Scientist: A tryptophan sits in a target loop just past a strand, with other aromatic residues nearby. This is our site on the pyridoxamine 5'-phosphate oxidase N-terminal domain-containing protein from Anaerolineae.

The target sequence is: MPTLPDSFRDLLLPETRAFVVLHTQSEDGDPLLTPMWFSMEDDTLLLNSTPTTRKHKNILANPHIRCLIFDPGNMYRYLDITGTVVDITQQGANLHNQLLAQKYDWDDGTFGENRLIYRVRIDRAKGIE

The starting 63-residue minibinder is: NEEENDDVNDPEVRAIFIQMMRAHAEHLKSQGVSKEEIRKRLEAMPEAFGYSPELVKAVEDAI

Co-folded model of the target and the binder:
Amino acid sequence: MPTLPDSFRDLLLPETRAFVVLHTQSEDGDPLLTPMWFSMEDDTLLLNSTPTTRKHKNILANPHIRCLIFDPGNMYRYLDITGTVVDITQQGANLHNQLLAQKYDWDDGTFGENRLIYRVRIDRAKGIE
Amino acid sequence: NEEENDDVNDPEVRAIFIQMMRAHAEHLKSQGVSKEEIRKRLEAMPEAFGYSPELVKAVEDAI
Repeated sequence: MPTLPDSFRDLLLPETRAFVVLHTQSEDGDPLLTPMWFSMEDDTLLLNSTPTTRKHKNILANPHIRCLIFDPGNMYRYLDITGTVVDITQQGANLHNQLLAQKYDWDDGTFGENRLIYRVRIDRAKGIE
Repeated sequence: NEEENDDVNDPEVRAIFIQMMRAHAEHLKSQGVSKEEIRKRLEAMPEAFGYSPELVKAVEDAI
């Protein structure tokens, strides 16, 4: 497992509320960029979505993904992460979705049912500024 | 039931973009950037973040 850059670990702290742009690709290689909320479980990046989304279909076809995690105060500063989705589970996913809404200070409820947690092993991380 | 979400019409995608734009706008406001300059910068954000006039207006109204 690669070591995360020490000077960019602040972007992973819950209070930073950094944003993820997730890159997935279809079976045919068509790219898809989607904004995501995220949390960390130790060194594992957690995403939350549903099985009806295009990102879900793309991840099933190709679990190798790329993420940018942006500093909300400086959009020129970000982590460039290459990762692999190593687990997809419904267990605890509705609660995880509620916790993401709390992290990101979103008061208008959560989005839908049948949530899934995607556990991403970080394969490479590079800080850019 | 063949709707393929993951675009700006998805309520979850919209919420993420609104929250992201609000957080960036609040940061600029704390640095003394005017509301009009904040609006200009929000409108210049890449289309990849799901830009729409409705989202920009919602953020302007929140700051």

Colleague: That is target Trp37, which faces the binder's first helix. All structures and binding outcomes here are computational predictions, plausible guesses rather than measured results.

Scientist: What happens with Asn5Ser in the binder's opening loop and Phe49Met in its second helix?

Colleague: The variant scores about level with the start, which stays the current lead. Asn5 only grazes the target, whereas Ser5 hydrogen-bonds to target Thr52 and Arg54 and rests against Thr53. However, Met49 gives up the phenylalanine's contact with target Val21, and binder Asp6 stops packing against Arg54. Gains and losses may cancel.

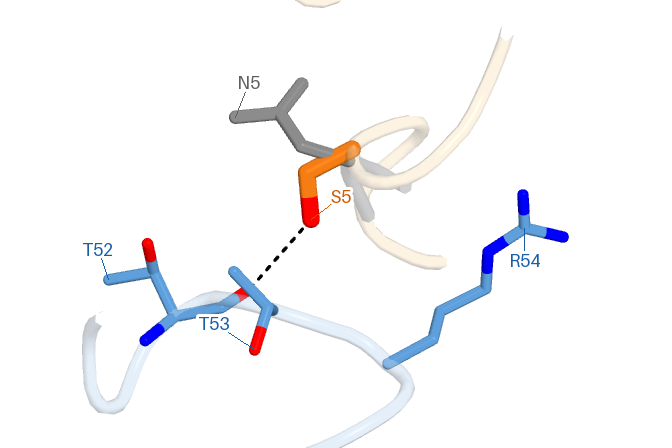
Asn5Ser near target Thr52, Thr53 and Arg54, with the old side chain gray, the new one orange and target residues blue. The close-ups each come from a single predicted structure, whose polar contacts are dashed; only those that persist from model to model count as bonds in the text.

Scientist: What about Asn5Ser with Phe17Ala and Ala23Arg in the first helix?

Colleague: Predicted affinity is higher, and this becomes the current lead. Binder Arg23 trades the alanine's contact with target Phe19 for one with Pro72 and a hydrogen bond to the Thr16 backbone, despite the like charge of target Arg17 nearby. Ala17 keeps little of the phenylalanine's contact with target Pro35. In the binder loop, Ser5 meets target Arg54, and Asp7 takes over from Asp6 against target Leu32 and Arg54. No single swap can take the credit.

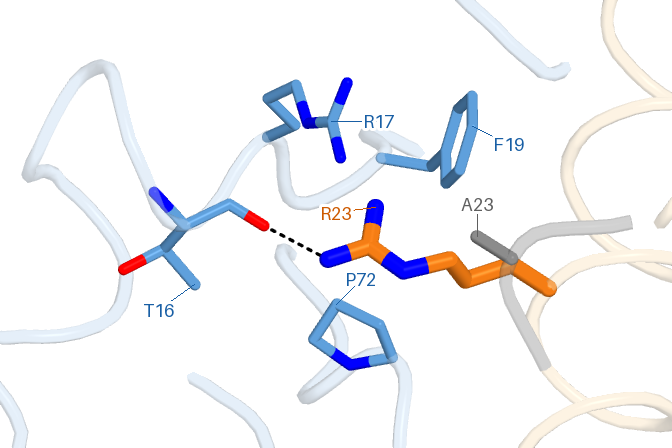
Ala23Arg beside target Thr16, Arg17, Phe19 and Pro72.

Scientist: Suppose we make Asp7Glu and revert with Arg23Ala?

Colleague: The calculation disfavors the pair, so it is dropped. The binder cannot be placed reliably, leaving no new contacts to read. In the current lead, Asp7 hydrogen-bonds to the backbone of target Arg54 and Lys55 and forms a salt bridge with Lys55. Glutamate keeps the charge but may be too long for that arrangement. Losing binder Arg23 could also matter.

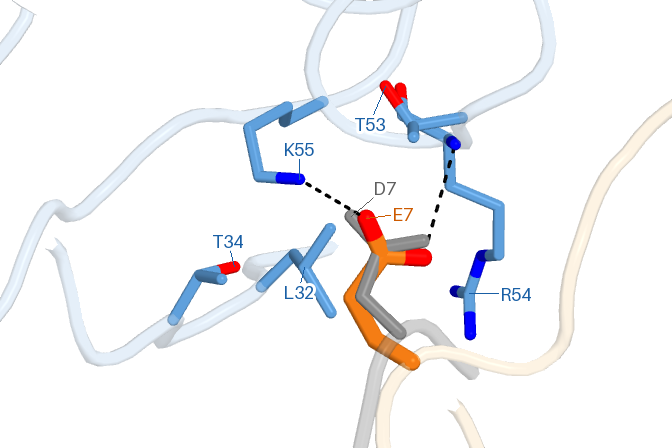
Asp7Glu with target Leu32, Thr34, Arg54 and Lys55.

Scientist: How do the loop swaps Asp6Asn and Asp10His fare with Ile16Leu in the first helix?

Colleague: They score far below the current lead, again without a trustworthy structure. Beforehand, neither aspartate has much contact, while binder Ile16 lies against target Phe19, Pro35, Met36 and Trp37. Leucine's different branching might fit poorly, or removing negative charge near a basic patch might hurt.

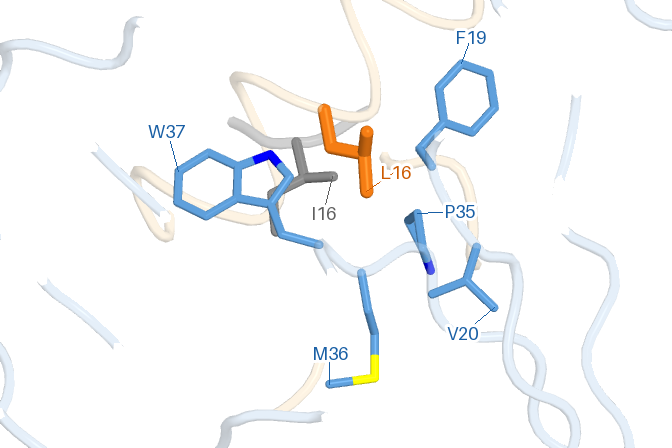
Ile16Leu among target Phe19, Pro35, Met36 and Trp37.

Scientist: And Ile16Ala alone?

Colleague: It is favored by the calculation and joins the current lead. Alanine keeps target Pro35 and Met36 but lets go of Phe19 and Trp37. Although some packing is lost elsewhere, binder Asp10 gains salt bridges to target Lys55 and Arg115, and binder Pro11 meets target Phe111. My inference is that a smaller side chain lets the helix settle more comfortably against the strand.

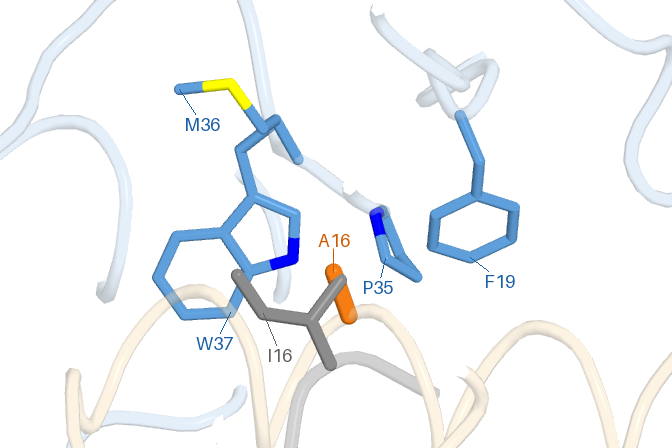
Ile16Ala facing target Phe19, Pro35, Met36 and Trp37.

Scientist: Along the same helix, what about Glu12Gln, Ala15Val and Leu28Lys?

Colleague: Predicted affinity is lower, so the current lead stands. Like the glutamate, Gln12 hydrogen-bonds to target Asn97 and the Trp37 backbone. It loses the Arg115 salt bridge but adds the Asn48 backbone and Phe111. Val15 also reaches Phe111, while Lys28 loses a faint touch on target Tyr76. Elsewhere, binder Asp10, Ile18 and Met20 part from target Lys55, Trp106 and Phe70, respectively, which may outweigh the gains.

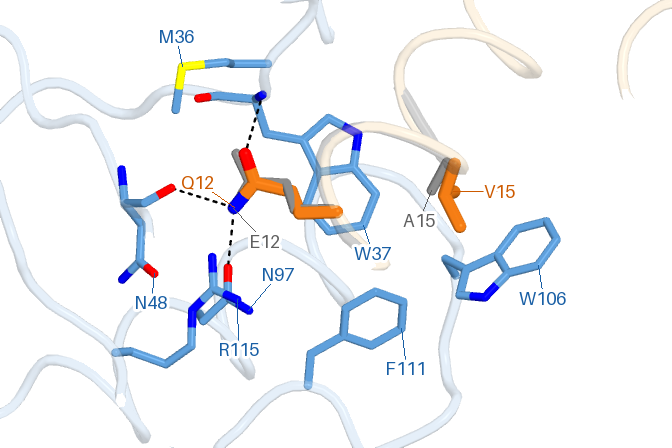
Glu12Gln and Ala15Val near target Trp37, Asn48, Asn97, Trp106, Phe111 and Arg115.

Scientist: What does Glu12Ile do by itself?

Colleague: It scores far below the current lead. Isoleucine still touches target Trp37, but the hydrogen bonds to Trp37 and Asn97 and the salt bridge to Arg115 vanish. Contacts farther along the helix, with target Phe70, Trp106 and Tyr76, go too. This pocket appears to need polar partners that a hydrocarbon cannot supply.

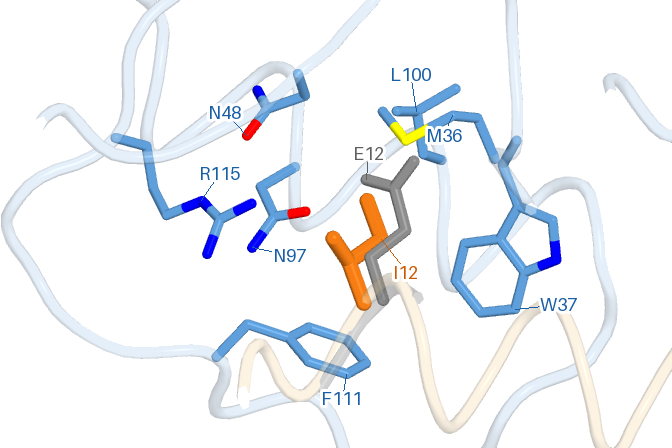
Glu12Ile with target Trp37, Asn48, Asn97 and Arg115.

Scientist: And Glu12Leu together with its neighbor Val13Gln?

Colleague: That variant is disfavored and set aside. Leu12 nestles against target Trp37, Asn48, Phe111 and Arg115, but makes none of the glutamate's polar bonds. Gln13 keeps the valine's contact with target Thr34 and adds Pro35 and a hydrogen bond to Lys55, while binder Asp10 loses its bridge to that lysine. Extra packing seemingly does not replace the bonds at position 12.

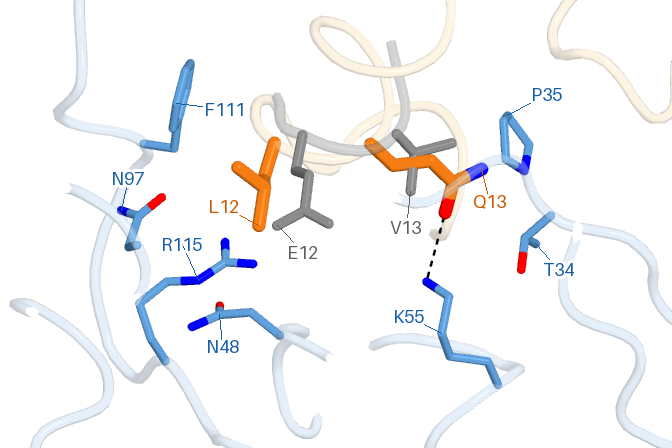
Glu12Leu and Val13Gln beside target Thr34, Pro35, Asn48, Lys55, Phe111 and Arg115.

Scientist: How about Glu12Gln with His27Tyr, farther along the helix?

Colleague: This scores above the current lead and replaces it. Gln12 again trades the salt bridge for a hydrogen bond to the target Asn48 backbone and contact with Phe111, keeping its bonds to Trp37 and Asn97. Tyr27 lies against target Asn74 and Tyr76, without the histidine's hydrogen bonds to Gly73 and Asn74. Since Glu12Gln also appears in a disfavored variant, glutamine looks compatible with the pocket, but its own benefit is uncertain.

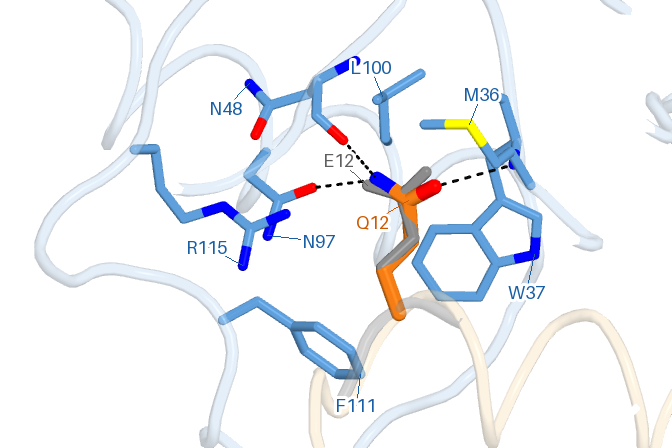
Glu12Gln among target Trp37, Asn48, Asn97, Phe111 and Arg115.

Scientist: What comes of Glu4Asp in the loop, plus Ala16Met and Arg23Thr?

Colleague: Predicted affinity is much lower, and none is kept. The shorter Asp4 loses target Arg54 and the salt bridge to Lys57. Thr23 holds target Phe19 but misses Pro72. Met16 adds Phe19, Trp37 and Tyr104, yet binder Gln19 leaves Phe19, and binder Met20 leaves target Phe70 and Met75. Bulk at position 16 may displace its neighbors, though the other swaps could share the blame.

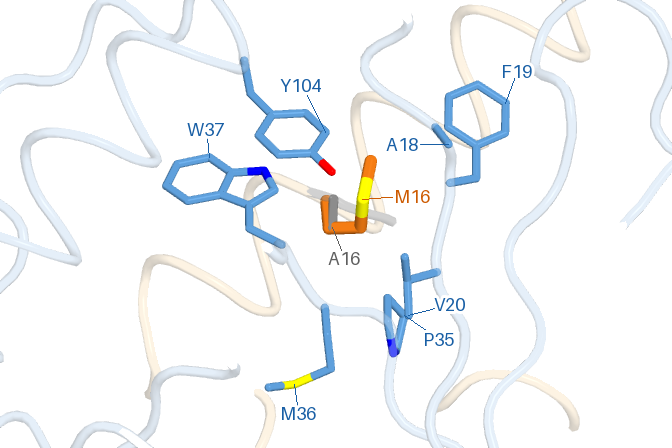
Ala16Met with target Phe19, Pro35, Met36, Trp37 and Tyr104.

Scientist: What about Gln12Ser and Ala16Gln, with Ala48Asp in the second helix?

Colleague: The calculation strongly disfavors them and finds no dependable placement. Serine may be too short for the hydrogen bonds Gln12 makes, and Gln16 may crowd target Pro35 and Met36. Asp48 puts a charge where alanine touches the nonpolar target Leu33. Any of these could contribute.

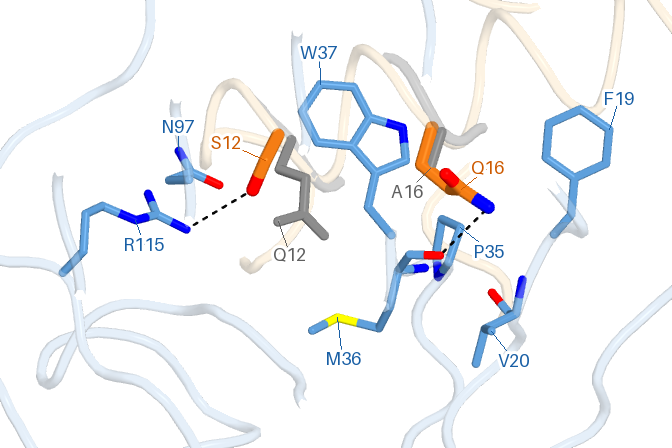
Gln12Ser and Ala16Gln near target Pro35, Met36, Trp37 and Asn97.

Scientist: Suppose we combine Ala15Phe, Tyr27Val and, in the second helix, Arg41Glu?

Colleague: The variant scores below the current lead. Phe15 retains target Trp37 and Trp106 and adds Asp108 and Phe111. Val27 touches only target Gly73, giving up Asn74 and Tyr76. Binder His24 shifts from Tyr76 to target Met75, and Glu41 lacks the arginine's light touch on Tyr76. Retreat from that tyrosine may cost more than the new ring offers.

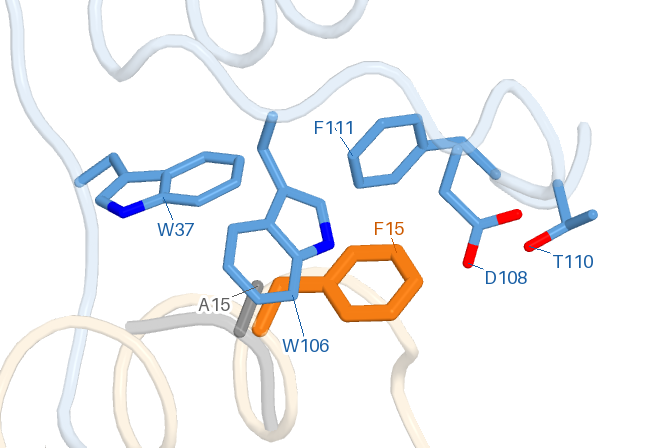
Ala15Phe beside target Trp37, Trp106, Asp108 and Phe111.

Scientist: And a swap in each helix: Glu26Arg, Phe49Met and Lys57Asn?

Colleague: Predicted affinity is higher, so all three enter the current lead. Met49 covers target Val21, Leu33 and Pro35 just as the phenylalanine does, unlike its behavior in the starting background. Binder positions 26 and 57 have no lasting contact before or after. The contacts do not explain this gain.

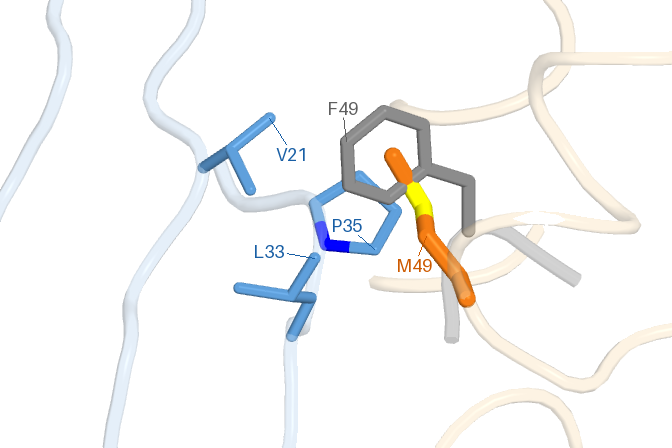
Phe49Met near target Val21, Leu33 and Pro35, with the old binder laid onto the new pose.

Scientist: What does Val8Ala do in the opening loop?

Colleague: It scores far below the current lead, so valine stays. Neither side chain steadily touches the target. Still, binder Asp7 loses its hydrogen bond to target Thr34, Pro11 leaves target Thr110, and Met49 leaves target Leu33. Valine may brace the binder's own structure and so position the residues that do make contact.

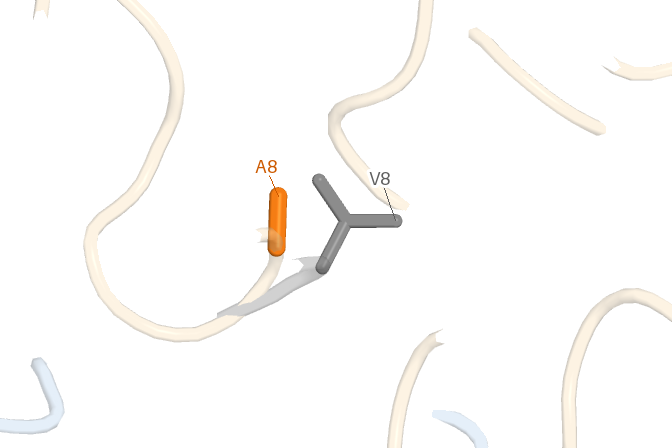
Val8Ala, with no target residue close enough to be drawn.

Scientist: How about Asp10Glu in that loop and Met21Ala in the first helix?

Colleague: The pair is disfavored and left behind. Glu10 keeps the salt bridge to target Arg115 and touches Thr53, but loses the bridge to Lys55. Binder Asp7 loses its bond to Thr34 and its packing against Lys55, and binder Tyr51 leaves target Pro35. The longer acid may disturb the loop. Position 21 makes no regular target contact either way, but could matter to the fold.

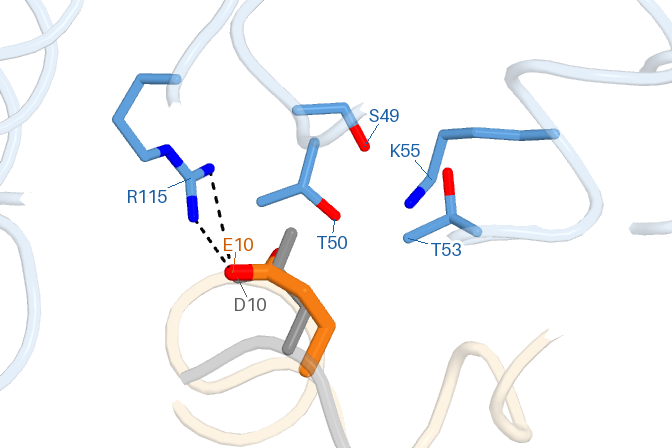
Asp10Glu with target Thr53, Lys55 and Arg115.

Scientist: And Tyr51Ala, in the loop after the second helix?

Colleague: Predicted affinity is lower, and the tyrosine remains. Its ring rests on target Pro35, a contact alanine does not keep, and binder Asp7 again loses its bond to Thr34. Aromatic rings often stack well on proline, which plausibly accounts for the cost.

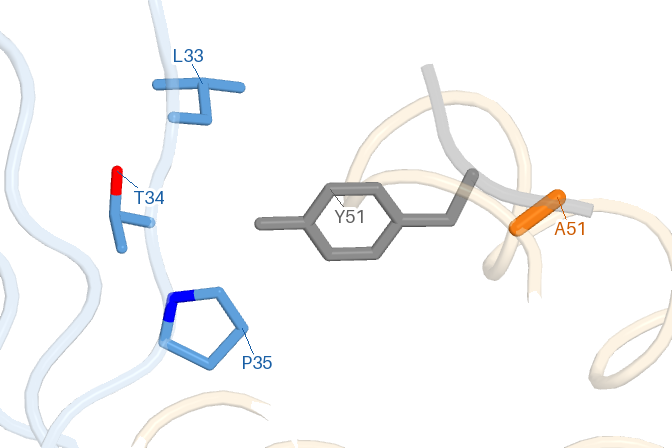
Tyr51Ala beside target Leu33, Thr34 and Pro35.

Scientist: Which design comes out best overall?

Colleague: The current lead, whose predicted affinity is far higher than the start's and whose interface is modelled with confidence. It carries Asn5Ser, Glu12Gln, Ile16Ala, Phe17Ala, Ala23Arg, Glu26Arg, His27Tyr, Phe49Met and Lys57Asn.

Its sequence is: NEEESDDVNDPQVRAAAIQMMRRHARYLKSQGVSKEEIRKRLEAMPEAMGYSPELVNAVEDAI

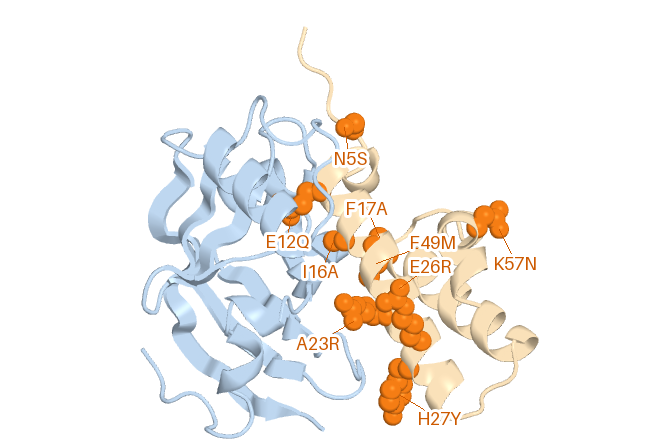
The whole final complex, with the target pale blue, the binder pale orange and side chains that differ from the start as orange spheres.

Scientist: So what does this target want from a binder?

Colleague: The predictions favor a helix with small side chains at its center: alanine at 16 against target Pro35 and Met36, flanked in this design by alanines at 15 and 17. Position 12 does best with a long polar side chain, glutamine or glutamate, that hydrogen-bonds to target Asn97 and the Trp37 backbone. Short acids at binder positions 7 and 10 suit the basic patch around target Lys55 and Arg115.

Larger side chains cover the surroundings. Binder Ile18 and Gln19 meet target Trp106, and binder Met20 sits among target Phe19, Val21, Phe70 and Met75. Binder Arg23, His24 and Tyr27 line the target loop from Pro72 to Tyr76, while binder Met49 and Tyr51 flank target Pro35.

The calculation disfavors isoleucine or leucine at 12, and trimming Tyr51 or Val8, even though that valine makes no steady target contact. Enlarging position 16 and lengthening the loop aspartates also look best avoided, although much of that evidence comes from combined swaps.